A binder at this site on 2-oxo-4-hydroxy-4-carboxy-5-ureidoimidazoline decarboxylase from Actinomycetes faced a chemically mixed, largely helical surface. Alanines, leucines and a histidine offered area to bury, while nearby glutamates and arginines needed either polar partners or continued access to water.

Target sequence: MAQLTPDPDDSALTWLNNADAETARDAVLRCCSAPSWADAVTKGRPYRSLDDLLNTSDDAMSDLTEDDIEQAIAGHPRIGDNTGGGSWSRQEQSGTANASDAVRAELASGNTAYEERFGRVFLICATGLSAEQLLARLHARLGNDAETERAVVREELRKINRLRLERLVLRS

Starting minibinder, 80 residues: PPPFALRDDDDDDEEEEEERDENLLRAYERLKRAREKRKRRLENGPDPDEEEIRFLRRLIRAIRRFMARLRRRIRRRRRR

Folding the sequences together gives this model.
Amino acid sequence: MAQLTPDPDDSALTWLNNADAETARDAVLRCCSAPSWADAVTKGRPYRSLDDLLNTSDDAMSDLTEDDIEQAIAGHPRIGDNTGGGSWSRQEQSGTANASDAVRAELASGNTAYEERFGRVFLICATGLSAEQLLARLHARLGNDAETERAVVREELRKINRLRLERLVLRS
Amino acid sequence: PPPFALRDDDDDDEEEEEERDENLLRAYERLKRAREKRKRRLENGPDPDEEEIRFLRRLIRAIRRFMARLRRRIRRRRRR
Repeated sequence: MAQLTPDPDDSALTWLNNADAETARDAVLRCCSAPSWADAVTKGRPYRSLDDLLNTSDDAMSDLTEDDIEQAIAGHPRIGDNTGGGSWSRQEQSGTANASDAVRAELASGNTAYEERFGRVFLICATGLSAEQLLARLHARLGNDAETERAVVREELRKINRLRLERLVLRS
Repeated sequence: PPPFALRDDDDDDEEEEEERDENLLRAYERLKRAREKRKRRLENGPDPDEEEIRFLRRLIRAIRRFMARLRRRIRRRRRR
């Protein structure tokens, strides 16, 4: 009796837990291209729940070096760019689809300014944000000093990694 | 957590949009004041960093542009 219909995340989590290490690592690397993060998440198997997986991801983030963070960022397209990136990037940026030409131009200009100032692509967890909200975040972050901005980047990457791991496990 | 400028209340699309615009305007106002203060501090200090002052000037201008956009949108909603 006590058998419940498996929760979808239980079924996909079972796949992740039982995949060979190379296959699991490749899937995890698609979420975030930092090898040390992907290794930690792969080694943390088996996961008892989605929350276990996500907490392990958060813990692995704390050990990343700045080089690891740069490797993670290299896998991300520019915000507001209609080209590049996979379906996950497009879904994450869906709030920009109806942006006015003026807002899109400001996002492009801001991306360029950010890259000039910080030496890397502007990274933000865009899910649920309108184009104007993204632009407000970009404007706020453009004025950060380098140390403050590094901390913000780590937090945004943490949120992105959690979202992508959720998608990996909860695939429909 | 949601963006810092948003409230977690979306039961009414019109009310949500108004709250979003007002939250964004408040966030921009705080940001503008902080960047103006930073710029003045650099301008008045010894050996001013001209590149940073120019950057802050451009950023403040962009912020003002979007504040004006938000104010116009809020005013249009308030007219009947």

All structures and effects on binding described here were computed, and none was measured in a laboratory. Residues numbered above 100 belong to the target, and those numbered up to 80 belong to the binder.

The starting design met the target with two helices. The first presented Arg20, Leu24, Tyr28, Leu31 and Arg35. The second supplied nonpolar contacts through Phe55, Leu59, Ala62, Ile63 and Phe66, and salt bridges through Glu52, Arg65 and Arg73. Each candidate was built from the current lead and compared with it.

The first candidate changed Arg35 to His and Arg38 to Lys, both in the first helix, and was predicted to bind better. Arg35 had rested against Gly143 and hydrogen-bonded to the backbone of Ala140, whereas His35 bonded to the backbone of His139. Lys38 replaced an unengaged arginine and reached the backbone of Gly143. This added hydrogen bond may have outweighed two new like-charge approaches, Lys38 to Arg117 and Asp21 to Glu132, although neither change was tested alone. Both were carried forward.

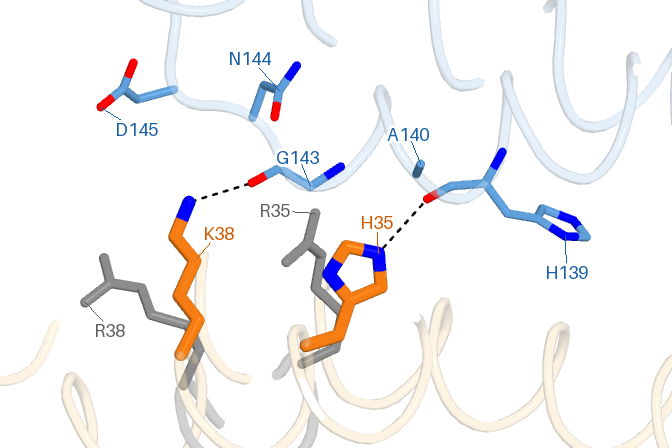
Arg35 to His and Arg38 to Lys, with old side chains in gray, new ones in orange, and target His139, Ala140, Gly143, Asn144 and Asp145 in blue. In every panel, a dashed line is a polar contact in that particular model; the text counts only contacts that most of the models share.

Ala27 to Glu, also in the first helix, was favored by the calculation. The alanine had no persistent partner, and the glutamate only grazed Ala136, too little contact to explain the gain. This candidate became the current lead.

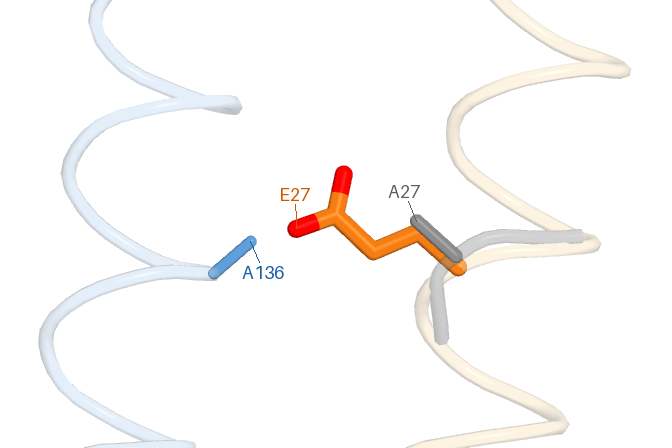
Ala27 to Glu beside target Ala136.

Pro1 to Gln at the binder's tip, together with Leu31 to Thr in the first helix, was expected to enhance affinity. Position 1 made no lasting contact in either form. Leu31 had covered His139 and Ala140, while the smaller threonine kept only Ala140. Elsewhere, Tyr28 lost a hydrogen bond to the Ala136 backbone, and Phe66 gained contact with Ala102 and Val103. Less bulk at position 31 may have let the helices settle differently, but the two changes were not separated. Both entered the current lead.

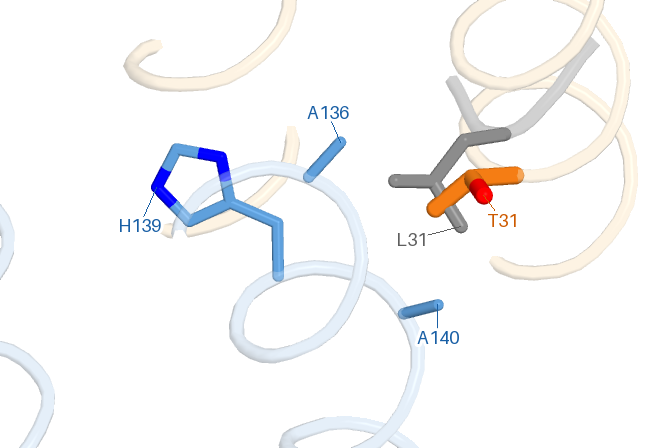
Leu31 to Thr with target Ala136, His139 and Ala140.

In the second helix, Phe55 to Tyr was predicted to be harmless but no improvement, and was not adopted. The ring still lay against Arg117 and Leu142, and the tyrosine added a hydrogen bond to the Leu142 backbone. That bond may have merely repaid the cost of taking a hydroxyl group out of water.

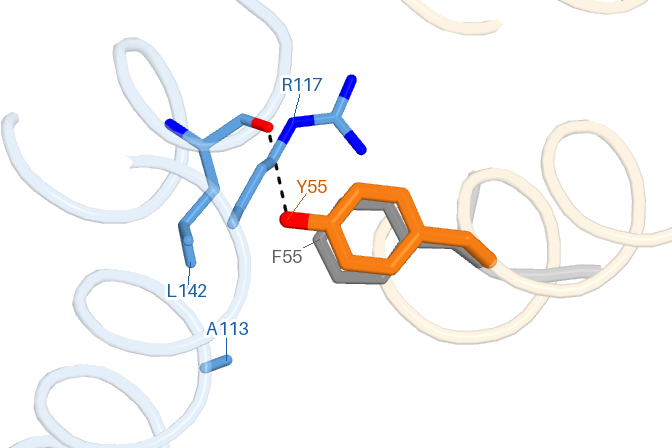
Phe55 to Tyr with target Ala113, Arg117 and Leu142.

A candidate carrying Leu24 to His and His35 to Ser, both in the first helix, was strongly disfavored by the calculation. In the current lead, Leu24 leaned on Glu132 and Gln133, and His35 fitted against Ala140 and Gly143 while keeping its backbone hydrogen bond. The candidate could not be placed reliably on the target, so its new contacts were unknown. Weakening two separate supports of one helix was a plausible cause, with the share of each unresolved.

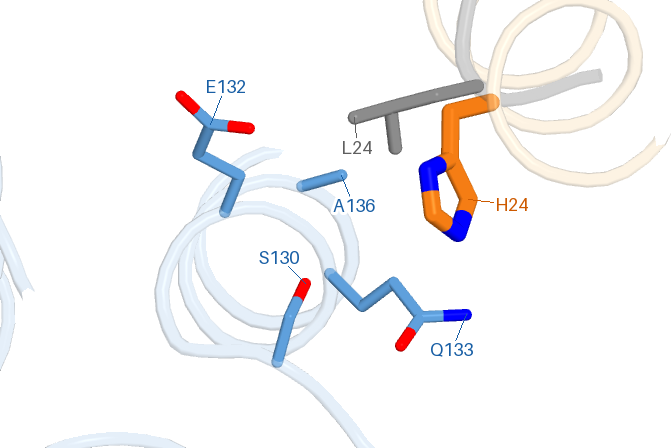
Leu24 to His near target Ser130, Glu132, Gln133 and Ala136.

With Leu59 to Phe alone, in the second helix, the design was expected to be a much weaker binder. The phenylalanine touched His139 and Leu142 as the leucine had, but His35 lost Ala140, Ile63 lost His139, and the salt bridge from Arg65 to Glu106 opened. Losses on both helices suggested that the larger, rigid ring propped the surfaces apart.

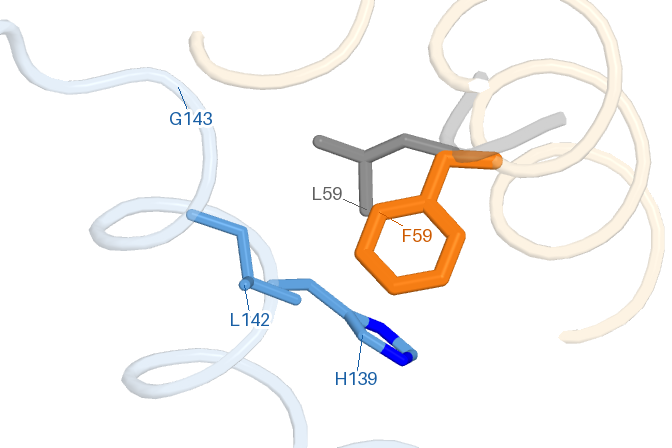
Leu59 to Phe with target His139, Leu142 and Gly143.

Combining Leu24 to Ser with Phe55 to Trp gave a candidate predicted to bind far worse. Serine kept only a faint touch on Glu132 and Gln133. Tryptophan retained Arg117 and Leu142, reached Ala113 and hydrogen-bonded to the Leu142 backbone, while Tyr28 regained its bond to Ala136 and Phe66 lost Ala102. As Leu24 had now been replaced in two strongly disfavored candidates, the loss of its packing was a reasonable suspect, though the bulk of tryptophan could also have contributed.

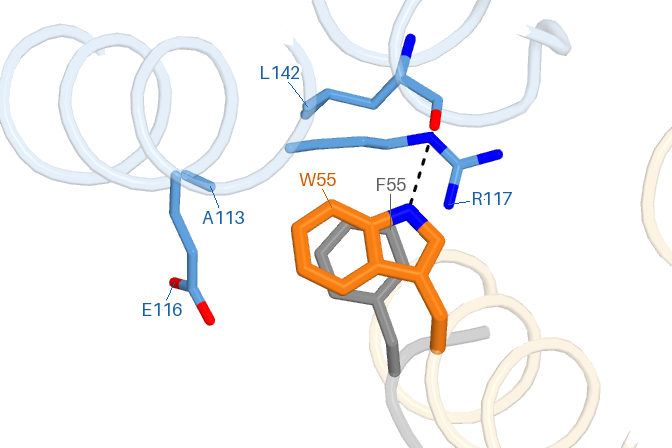
Phe55 to Trp with target Ala113, Glu116, Arg117 and Leu142.

The single change Thr31 to Arg was predicted to be very harmful. Threonine had sat against Ala140, and no dependable bound arrangement emerged with arginine. Since both leucine and threonine had been accommodated here, a long, charged side chain probably lacked room or adequate solvation opposite this small nonpolar residue.

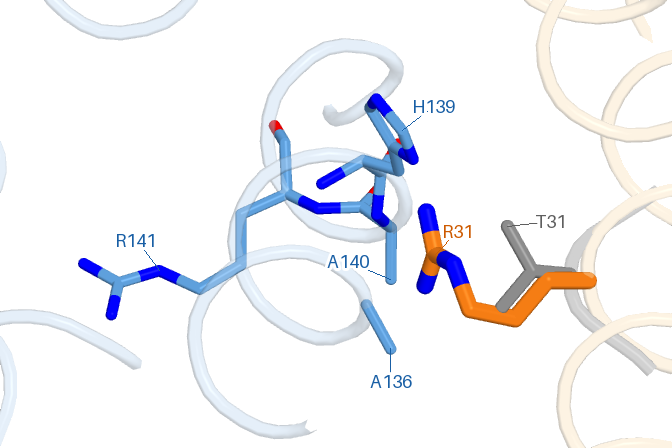
Thr31 to Arg, overlaid on the earlier design's pose, with target Ala136, His139, Ala140 and Arg141.

Glu27 to Ala and the adjacent Tyr28 to Leu were together expected to reduce affinity. In the current lead, Glu27 had come to form a salt bridge with Arg137, which alanine could not supply. Leu28 kept Ala136 but gave up the tyrosine's packing and hydrogen bond with His139. Phe66 also shifted from Ala102 and Val103 toward Glu132 and Ala136. Reversing the earlier gain at position 27 could have accounted for some or all of the decline, so the cost of losing the tyrosine remained uncertain.

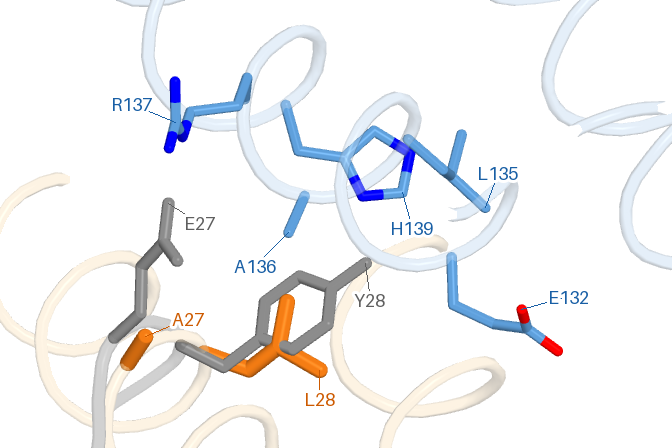
Glu27 to Ala and Tyr28 to Leu with target Glu132, Leu135, Ala136, Arg137 and His139.

Two changes in the second helix, Ala62 to Arg and Arg73 to Glu, were disfavored by the calculation. Ala62 had only brushed Glu106 and His139, and its replacement hydrogen-bonded to Ser109. The charge reversal at position 73 removed the salt bridge with Glu132, while Arg65 parted from Glu106 and Phe66 from Ala102. Either crowding at position 62 or an acid near Glu132 could have been responsible.

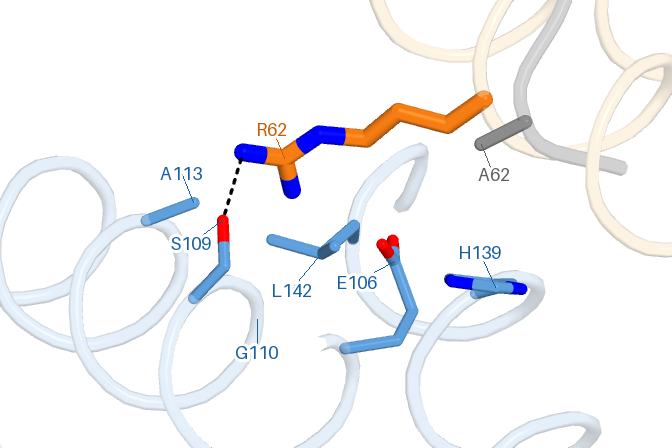
Ala62 to Arg among target Glu106, Ser109, Gly110, Ala113, His139 and Leu142.

Glu52 to Gln with Arg69 to Gln, both in the second helix, left predicted binding about the same, and the current lead stood. The salt bridge from position 52 to Arg117 became a neutral hydrogen bond, and position 69 lost a marginal contact with Ala102. An uncharged polar partner appeared sufficient for Arg117.

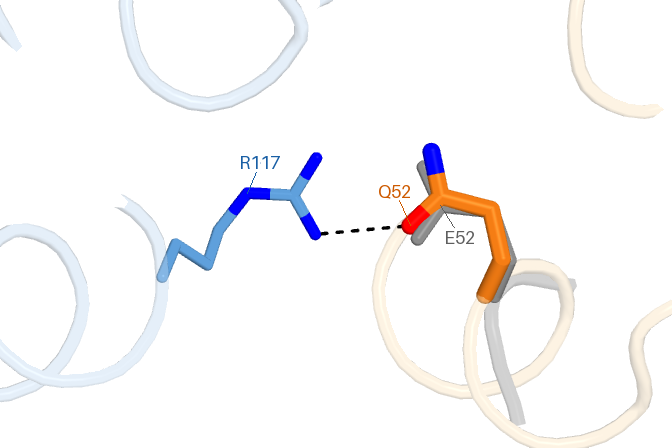
Glu52 to Gln beside target Arg117.

The pairing of Ala62 to Thr and Arg65 to Gln was neither favored nor disfavored by the calculation, and was not retained. Threonine made fuller contact with Glu106 than alanine had, while glutamine abandoned the salt bridge to that residue. Either the effects cancelled or both were small.

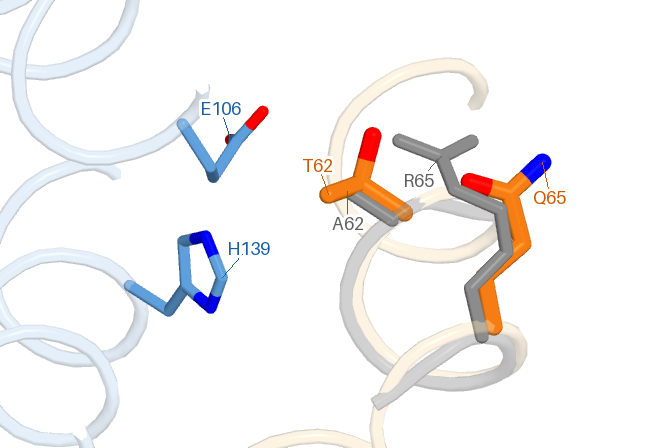
Ala62 to Thr and Arg65 to Gln with target Glu106 and His139.

Leu59 to Phe, this time with Ala62 to Gln, was predicted to bind much worse. Gln62 found no stable partner, and Phe59 kept the contacts with His139 and Leu142. His35, Ile63 and Arg65 lost the same interactions as with Phe59 alone, which pointed to the ring as the main cause.

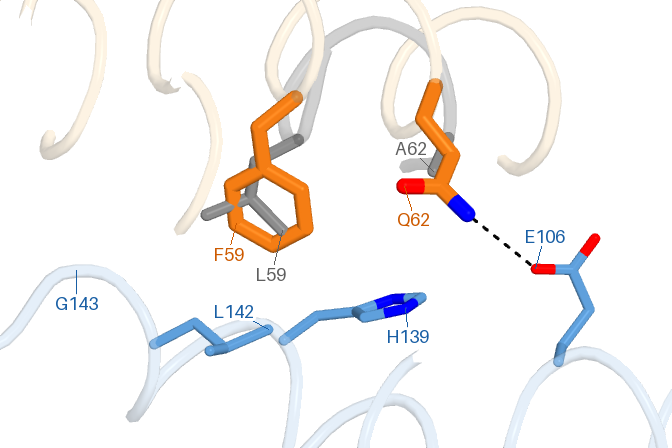
Leu59 to Phe and Ala62 to Gln with target Glu106, His139, Leu142 and Gly143.

A candidate with Leu56 to Ser and Arg65 to Tyr, both in the second helix, was expected to bind about as well as the current lead, which was kept. Serine dropped a light contact with Gly143, and tyrosine exchanged the Glu106 salt bridge for a glancing approach to Ala102. His35 also lost its packing against Ala140 and Gly143, suggesting that these contacts were dispensable.

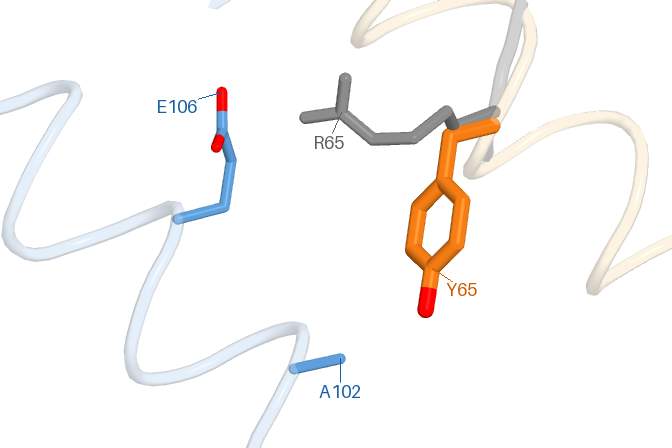
Arg65 to Tyr with target Ala102 and Glu106.

Asp11 to Lys, early in the first helix, was predicted to be neutral and was not carried forward. Neither side chain engaged the target, so the charge reversal probably lay too far from the interface to matter.

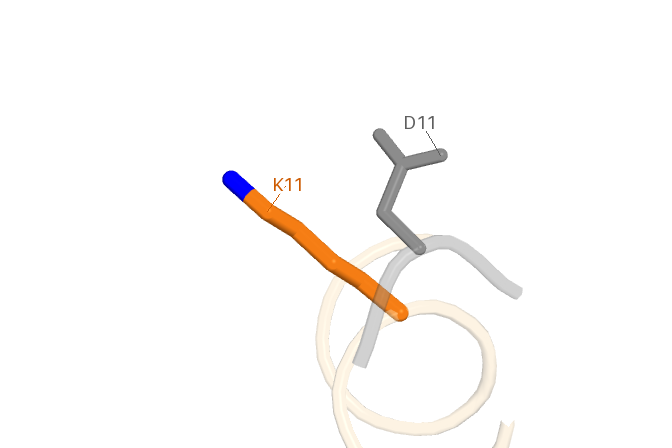
Asp11 to Lys, with no target residue close enough to be drawn.

On its own, Arg65 to Ala was expected to leave affinity essentially unchanged, and the current lead remained. The change removed the salt bridge to Glu106 and put nothing in its place. This indicated that the ion pair contributed little, as is common when water competes for the charges, and that its loss was unlikely to explain the earlier results with Phe59.

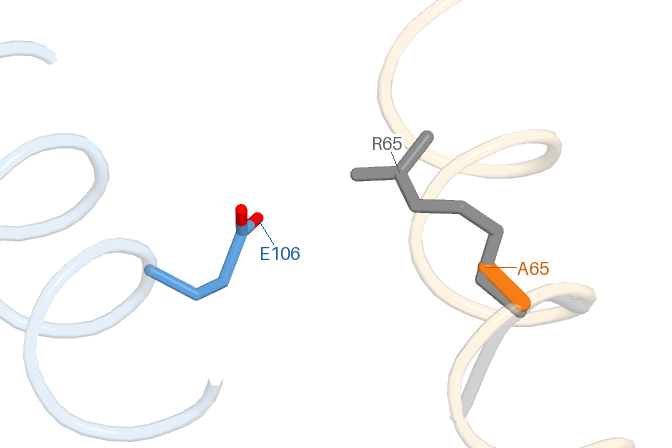
Arg65 to Ala beside target Glu106.

Arg69 to Met and Arg73 to Lys, late in the second helix, were predicted to be harmless, with no gain to carry forward. Methionine settled more fully against Ala102, and Arg20 regained contact with Gln133, but lysine only skimmed Glu132 where arginine had formed a salt bridge. Small gains and losses may have balanced.

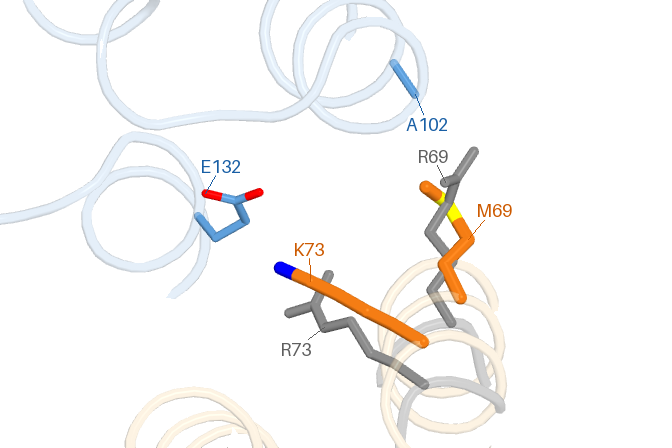
Arg69 to Met and Arg73 to Lys with target Ala102 and Glu132.

Phe55 to Leu gave a candidate expected to be neither a stronger nor a weaker binder, and it was not adopted. Leucine maintained contact with Arg117 but no longer reached Leu142. Taken with the tyrosine result, this suggested that a sizeable, mostly nonpolar side chain sufficed here, with or without a ring.

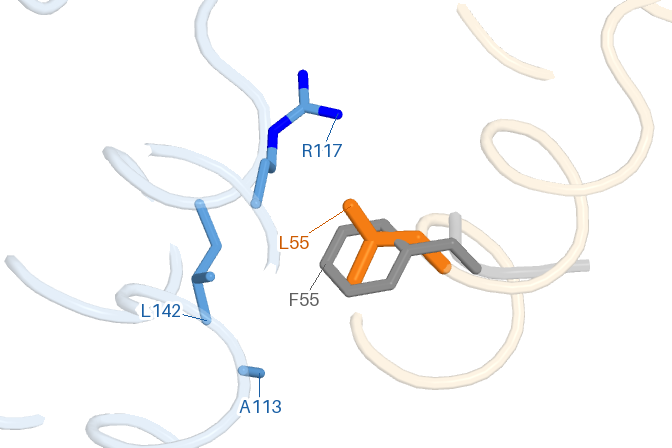
Phe55 to Leu with target Ala113, Arg117 and Leu142.

The best design overall was the third candidate, which combined Pro1 to Gln, Ala27 to Glu, Leu31 to Thr, Arg35 to His and Arg38 to Lys. It was predicted to bind far better than the starting design, and its interface was modelled with confidence.

Final sequence: QPPFALRDDDDDDEEEEEERDENLLREYERTKRAHEKKKRRLENGPDPDEEEIRFLRRLIRAIRRFMARLRRRIRRRRRR

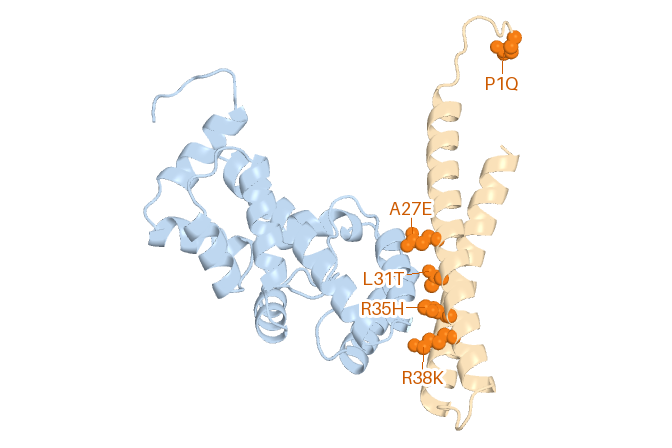
The whole final complex, with the target in pale blue, the binder in pale orange, and side chains that differ from the start as orange spheres.

Overall, the predictions favored a binder that fitted closely along the target helix from Glu132 to Gly143. On the binder's first helix, they favored leucine at 24 against Glu132 and Gln133, glutamate at 27 within reach of Arg137, tyrosine at 28 over Ala136 and His139, and a compact threonine at 31 against Ala140. Histidine at 35 and lysine at 38 supplied hydrogen bonds to the target backbone near the end of that helix. Of these preferences, only glutamate over alanine at 27 and threonine over arginine at 31 were tested singly.

On the second helix, the clearest preference was for leucine over phenylalanine at 59, against His139 and Leu142. Ile63 and Phe66 extended this nonpolar contact but were never varied. Position 55 accepted phenylalanine, tyrosine or leucine, position 52 accepted a neutral hydrogen-bonding group, and position 65 did not need its salt bridge.

The changes most clearly to avoid were phenylalanine at 59 and arginine at 31. Paired changes also cautioned against polar replacements for Leu24, and against arginine at 62 combined with an acid at 73. At this site, predicted affinity appeared to depend more on suitably sized side chains in the middle of the interface than on additional contacts at its edge.